# Antibody Fv substitutions against the ribonuclease 3 DRBM domain

The target is the DRBM domain of ribonuclease 3 from *Francisella tularensis* subsp. *mediasiatica*.

Target sequence: DSKSKLQEILLQNALSLPEYSIETIDGKDHEQQFTVVAVSKDLNLRVKAQGTSRKKAEQKTAEKMIEMLSQ

Starting Fv, numbered sequentially along each chain: VH: QVQLVQSGAEVKKPGASVKVSCKASGYTSSIDTMHWVRQAPGQGLEWMGYILMGKGYTEYNQKFKDRVTMTRDTSTSTVYMELSSLRSEDTAVYYCARGGYSYTIFAYWGQGTLVTVSS VL: DVVMTQSPLSLPVTLGQPASISCRSSQSLLSSGGNSYLHWFQQRPGQSPRRLIYKASNRDSGVPDRFSGSGSGTDFTLKISRVEAEDVGVYYCSQSYSEPITFGGGTKVEIK

Folding the sequences together gives this model.
Amino acid sequence: DSKSKLQEILLQNALSLPEYSIETIDGKDHEQQFTVVAVSKDLNLRVKAQGTSRKKAEQKTAEKMIEMLSQ
Amino acid sequence: QVQLVQSGAEVKKPGASVKVSCKASGYTSSIDTMHWVRQAPGQGLEWMGYILMGKGYTEYNQKFKDRVTMTRDTSTSTVYMELSSLRSEDTAVYYCARGGYSYTIFAYWGQGTLVTVSS
Amino acid sequence: DVVMTQSPLSLPVTLGQPASISCRSSQSLLSSGGNSYLHWFQQRPGQSPRRLIYKASNRDSGVPDRFSGSGSGTDFTLKISRVEAEDVGVYYCSQSYSEPITFGGGTKVEIK
């Protein structure tokens, strides 16, 4: 999955693991929208994305960061 | 051995723009971050922002966001910083610095480019 | 913005004697991974900055072992065990924990 793939990319380059945090949770009980931030402190990269669960939002931030690091 | 070589000194009038280049010797990786830091005469260091070599993602210090543009040319391993609407207080030495692979921020620095803004 | 406060601003030292420079941040620089994102730089007269220490205590390759960094969170120290003439210059700490990346005001080291 994208989180595991991002971890591999960072480790292969001798960099610290990504850090994920929830920035906001919007909406009501069963219609929540999670905004998650993924950070690479070593690269000073910060990406956020939204999803219907924390896990989905985290996977989307990882996917975005992978694309930013690609050729 | 990594070297960052910057373009030469510039003299500009207020209101003009300047574009400084920074070329890395050897190969750069898509994960390399190239930062710009300036130092006014007799003053400390001020971070301006960076560009990520991969897709060219940029992040700018809010102080400069409306006036700074960073670009890169991956085929020549060169980054550019353009600062517009120059004022006398923009007189400074402008450094590029490399982060990214293996170690964190500002691992390698260019020689600096003096930009003088005067009437 | 994270404010980085260095002390002293000026540090005259006798050749061969130790020197110690303090850097404090307005908020913790300690990541969940256990690293403090505090770095030390030396700028000799007329030269570009040179990184000495990254992530609080890791000495860069080619940096003499008389330089060491310590501290975590908000309080950090750079030590020079025996100052040499080539150590004259301004020393800066910098944090890369949060943007904008900020530097301390510098500590000028001089041989007296």

All structures and binding effects here are model predictions, not experimental findings.

## Heavy-chain L52D

For L52D, predicted binding is far lower than for the starting design, which remains the reference. In CDR-H2, heavy-chain L52 nestles against target L45, M68 and L69. The aspartate candidate cannot be placed reliably, so its contacts are unknown, but burying a carboxylate among these hydrophobic side chains is probably costly.

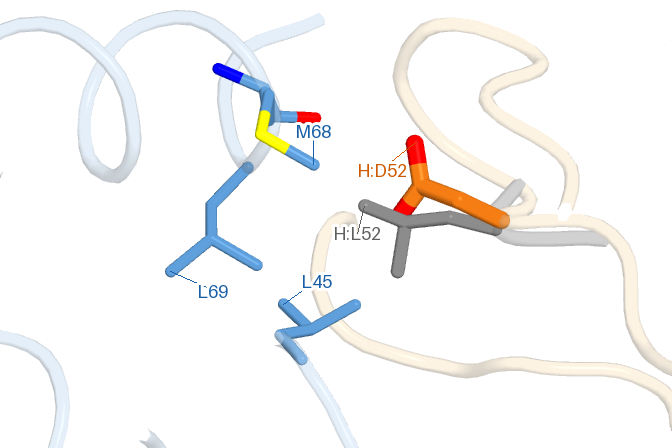
Heavy-chain L52D is overlaid on the earlier design's pose, with the old side chain gray, the new one orange, and target L45, M68 and L69 blue. Only one of the repeated predictions is pictured each time, with dashes for its possible hydrogen bonds; the text counts only contacts that most of the models share.

## Heavy-chain G54Y

Judged against the reference, G54Y diminishes modelled binding and is dropped. Heavy-chain G54, in CDR-H2, only grazes target S70 and Q71. Tyrosine rests against Q71, but heavy-chain L52 loses contact with target L69, and heavy-chain K55 loses its hydrogen bond to the Q71 backbone. The ring may gain its contact by displacing useful neighbours.

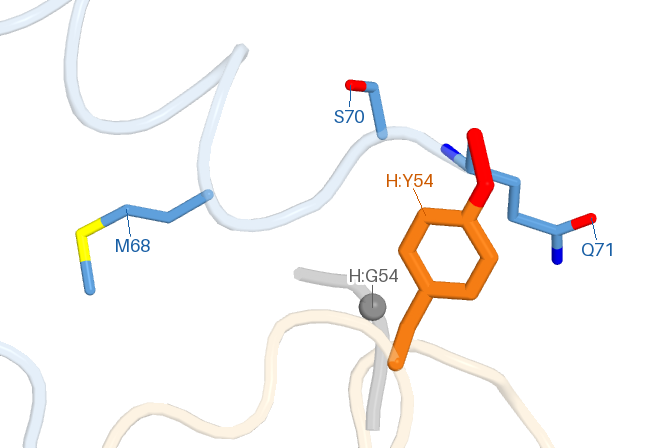
Heavy-chain G54Y is shown with target M68, S70 and Q71.

## Light-chain Y37E

The Y37E candidate is predicted to perform far worse than the reference and is set aside. Light-chain Y37, in CDR-L1, lies against target K41 and D42 and hydrogen bonds to D42. With glutamate, no dependable binding geometry emerges. Losing the aromatic surface and placing a negative charge beside D42 are both plausible causes.

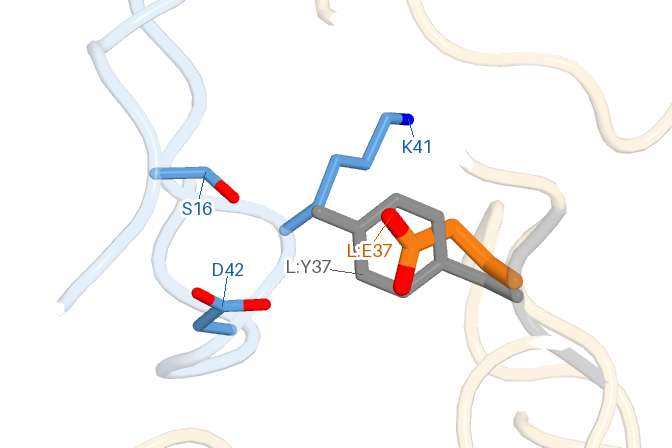
Light-chain Y37E is shown with target S16, K41 and D42.

## Heavy-chain S30R

Predicted affinity for S30R is compromised, so serine stays. Heavy-chain S30, in CDR-H1, hydrogen bonds to the backbone of target L69 and touches Q71. Arginine keeps that bond and spreads across target L69, S70 and Q71, but heavy-chain K55 again loses its bond to the Q71 backbone. As with G54Y, bulk near the target's C-terminal end may disturb more than it adds.

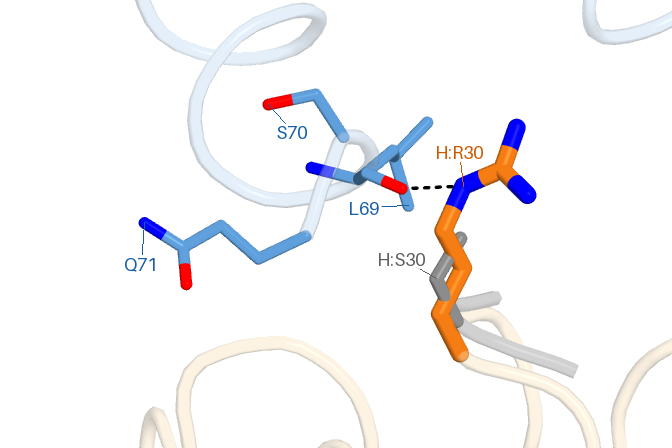
Heavy-chain S30R is shown with target L69, S70 and Q71.

## Heavy-chain S102Y

In computed binding, S102Y is neither a gain nor a loss, and the reference stands. Heavy-chain S102, in CDR-H3, shares a backbone-to-backbone hydrogen bond with target N13. Tyrosine exchanges this for contact with target A14. The two interactions may be of similar value, or neither may matter much.

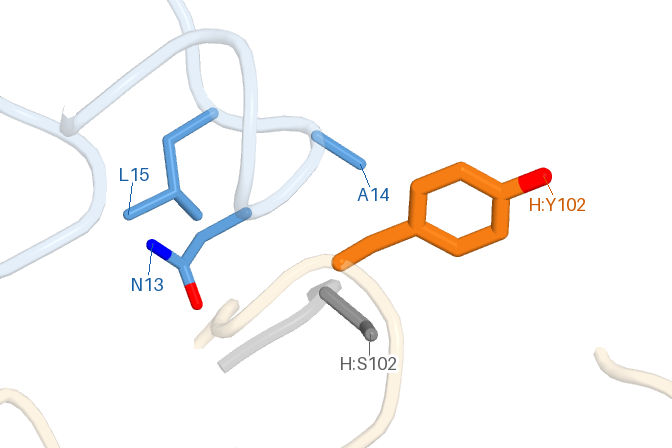
Heavy-chain S102Y is shown with target N13, A14 and L15.

## Heavy-chain G100N

For G100N, expected binding is lower, and glycine is retained. Heavy-chain G100, in CDR-H3, brushes target L15 and L43. Asparagine finds no lasting partner on the target, and the backbone bond between heavy-chain S102 and target N13 disappears. Since S102Y loses that bond without a net penalty, a likelier explanation is that the loop needs glycine's small size or flexibility.

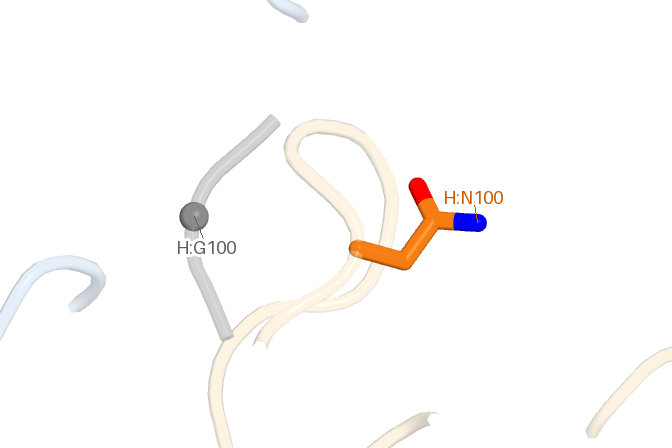
Heavy-chain G100N is shown with the old binder overlaid on the new pose.

## Light-chain E99Y

Compared with the reference, E99Y confers weaker predicted binding and is not kept. Light-chain E99, in CDR-L3, has only marginal contact with target N44. Tyrosine leans on N44 and hydrogen bonds to its backbone. These added contacts do not explain the decline.

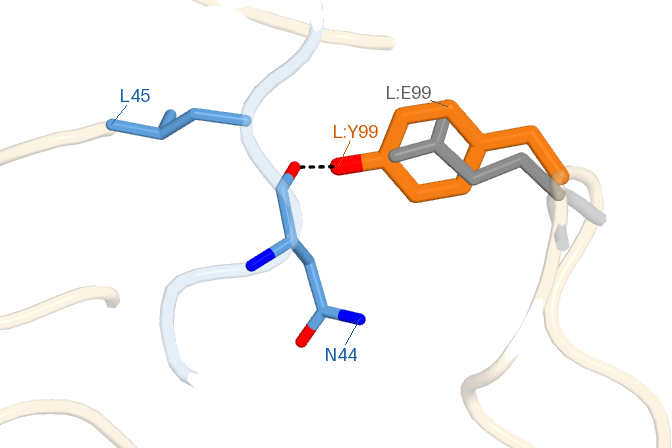
Light-chain E99Y is shown with target N44 and L45.

## Light-chain S32R

The S32R candidate performs better than the reference in the predictions and replaces it. Light-chain S32, in CDR-L1, scarcely reaches target E19. Arginine lies along E19, bonds to it through its own backbone, and also hydrogen bonds to the backbone of target Y20.

A long, positive side chain suits a strand offering both an acidic residue and an accessible backbone. This attachment apparently outweighs the loss of the contacts that heavy-chain Y101 and S102 make with target N13.

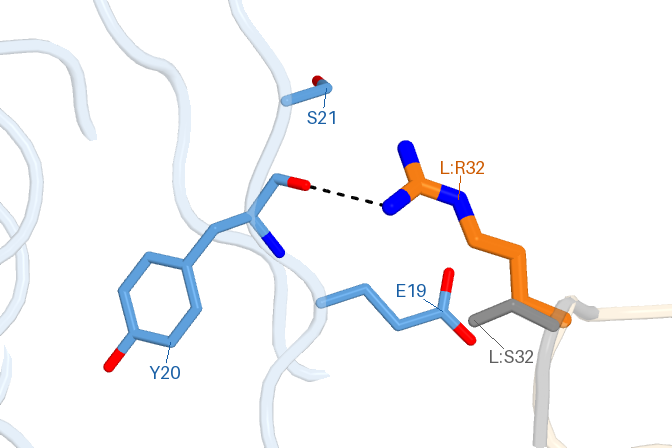
Light-chain S32R is shown with target E19, Y20 and S21.

## Heavy-chain S30T

Modelled affinity for S30T is essentially unaltered, so the S32R design remains the reference. Like serine, threonine at this CDR-H1 position bonds to the backbone of target L69 and touches Q71. It also meets target S70, with no evident benefit. Either small hydroxyl side chain seems to fit.

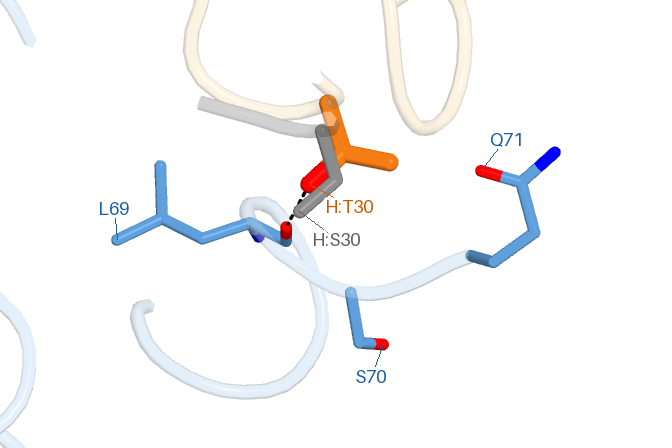
Heavy-chain S30T is shown with target L69, S70 and Q71.

## Heavy-chain Y50N

In terms of predicted binding, Y50N is an improvement, and it joins light-chain S32R in the reference. Heavy-chain Y50, in CDR-H2, sits against target N44 and bonds to its backbone. The smaller asparagine hydrogen bonds to the N44 side chain, a natural pairing of two amides.

Contacts also shift elsewhere. Heavy-chain I31 reaches target L43, heavy-chain S102 regains its backbone bond with target N13, and light-chain S31 bonds to target E19. Meanwhile, light-chain Y37 lets go of target D42, and light-chain S96 loses its backbone bond to target N44. The gain may therefore reflect a resettling of the whole interface. It also suggests that losing the D42 bond alone does not explain the light-chain Y37E result.

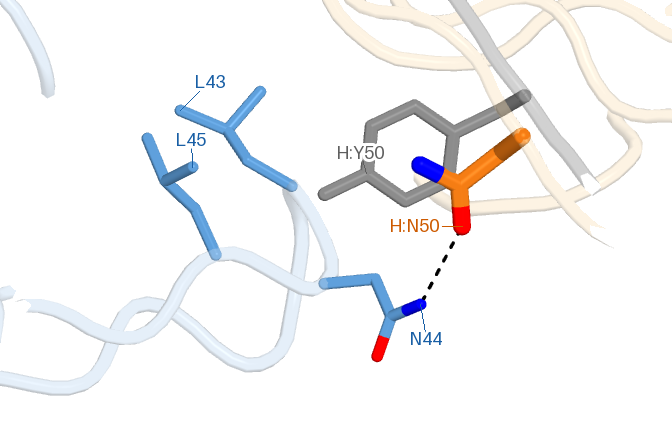
Heavy-chain Y50N is shown with target L43, N44 and L45.

## Heavy-chain Y103K

For Y103K, computed binding is higher, and this candidate becomes the reference. Heavy-chain Y103, in CDR-H3, only skims target N13 and L15, whereas lysine settles against target A14. Heavy-chain I31 moves from target L43 to I9, heavy-chain T33 takes up contact with L43, and heavy-chain S102 loses its backbone bond with target N13.

The lysine forms no salt bridge, so the benefit may come from a slimmer, more flexible side chain that lets neighbouring loops fit more closely.

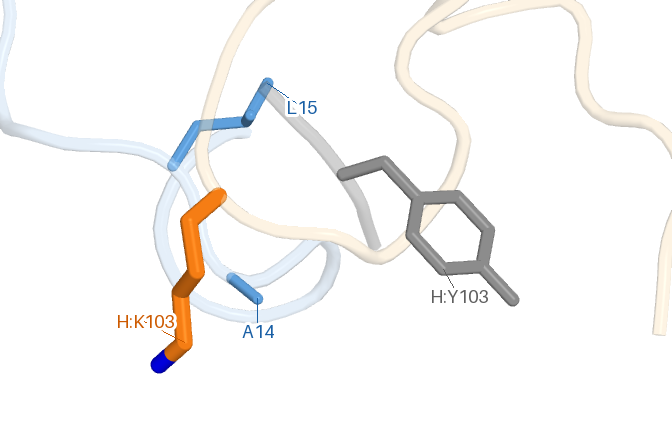
Heavy-chain Y103K is shown with target A14 and L15.

## Heavy-chain S30T in the Y103K background

Judged against the updated reference, S30T confers no appreciable change in predicted binding and is not adopted. Serine and threonine both bond to the backbone of target L69 and rest against Q71. The extra methyl group again appears to be tolerated without contributing.

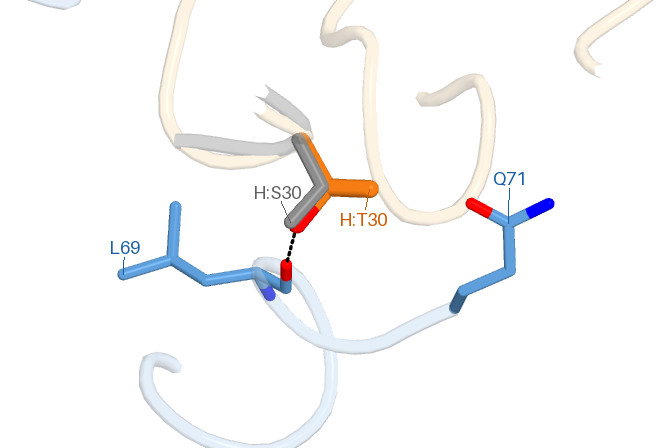
Heavy-chain S30T is shown with target L69 and Q71.

## Light-chain E99K

The E99K candidate is modelled to perform far worse than the reference, so glutamate stays. In the current reference, light-chain E99 both contacts and hydrogen bonds to target N44. Lysine gives this up for a faint contact with target R46. Heavy-chain S30, I31 and T33 also lose their packing against target Q71, I9 and L43, respectively.

Reversing the charge removes a hydrogen bond acceptor and may introduce repulsion from R46. Together with E99Y, this suggests a preference for an acidic residue at this CDR-L3 position.

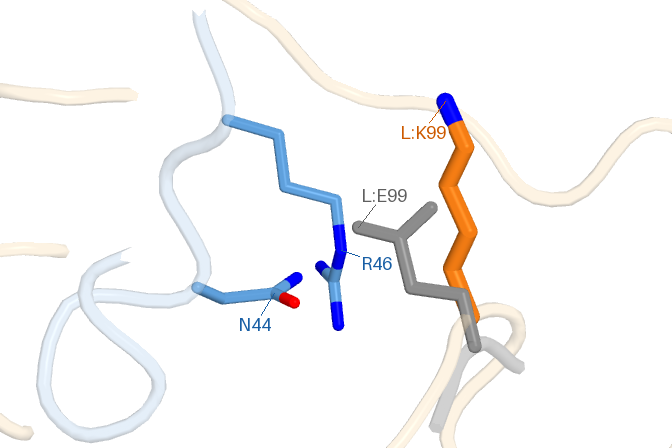
Light-chain E99K is shown with target N44 and R46.

## Light-chain S98G

Expected affinity for S98G is about the same, leaving the reference unchanged. Light-chain S98, in CDR-L3, has no persistent target contact, and glycine only just reaches target R46. Light-chain R32 is no longer close to the similarly charged target R54, but this brings no net gain. The serine side chain seems to matter little.

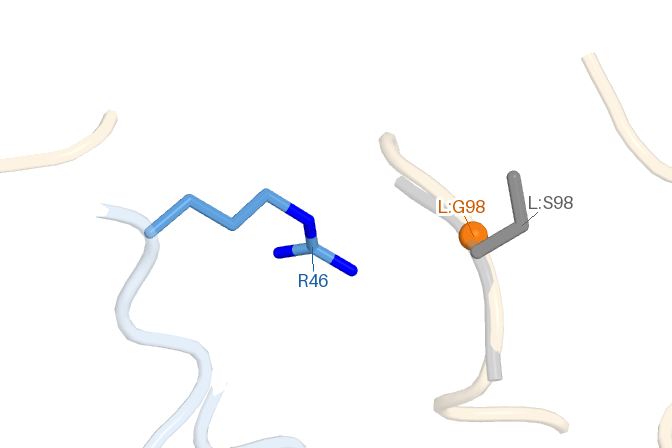
Light-chain S98G is shown with target R46.

## Heavy-chain T104V

In predicted binding, T104V is a large step backward from the reference and is discarded. Heavy-chain T104, in CDR-H3, presses against target D42 and hydrogen bonds to it. The valine candidate has no trustworthy placement on the target. Valine is close to threonine in shape but has a methyl in place of the hydroxyl, which points to that hydrogen bond as the important feature.

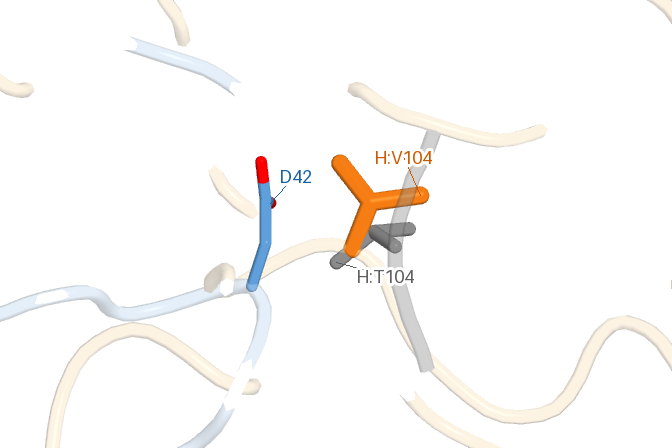
Heavy-chain T104V is overlaid on the earlier design's pose beside target D42.

## Light-chain S32R with heavy-chain Y50N and Y103K

The best design carries these three substitutions. It is predicted to bind far better than the starting Fv, and its interface is modelled with confidence.

Final Fv: VH: QVQLVQSGAEVKKPGASVKVSCKASGYTSSIDTMHWVRQAPGQGLEWMGNILMGKGYTEYNQKFKDRVTMTRDTSTSTVYMELSSLRSEDTAVYYCARGGYSKTIFAYWGQGTLVTVSS VL: DVVMTQSPLSLPVTLGQPASISCRSSQSLLSRGGNSYLHWFQQRPGQSPRRLIYKASNRDSGVPDRFSGSGSGTDFTLKISRVEAEDVGVYYCSQSYSEPITFGGGTKVEIK

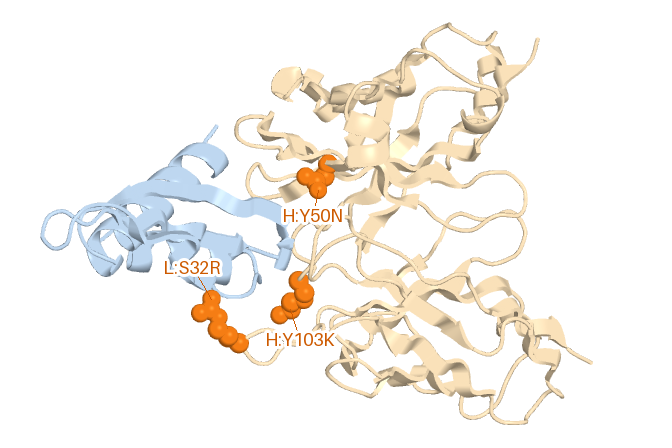
The final complex shows the target in pale blue and the binder in pale orange, with side chains that differ from the start as orange spheres.

## What this target wants from a binder

The predictions favor hydrophobic cover for target L45, M68 and L69, supplied by heavy-chain L52 with help from Y57. Beside that patch they favor specific polar partners. Target D42 pairs with the hydroxyl of heavy-chain T104 and the positive charge of light-chain K55, while target N44 pairs with the amide of heavy-chain N50 and the carboxylate of light-chain E99.

They also favor the aromatic light-chain Y37 against target K41, arginine at light-chain 32 reaching target E19 and Y20, and a flexible lysine at heavy-chain 103 beside target A14. Heavy-chain 30 accepts serine or threonine, and heavy-chain 102 and light-chain 98 each tolerate the substitution tried.

The changes to avoid, on these predictions, are acidic residues at heavy-chain 52 or light-chain 37, loss of the hydroxyl at heavy-chain 104, and replacement of light-chain E99, especially by a positive residue. Added bulk at heavy-chain 30, 54 and 100 is also disfavored, even where it creates new local contacts.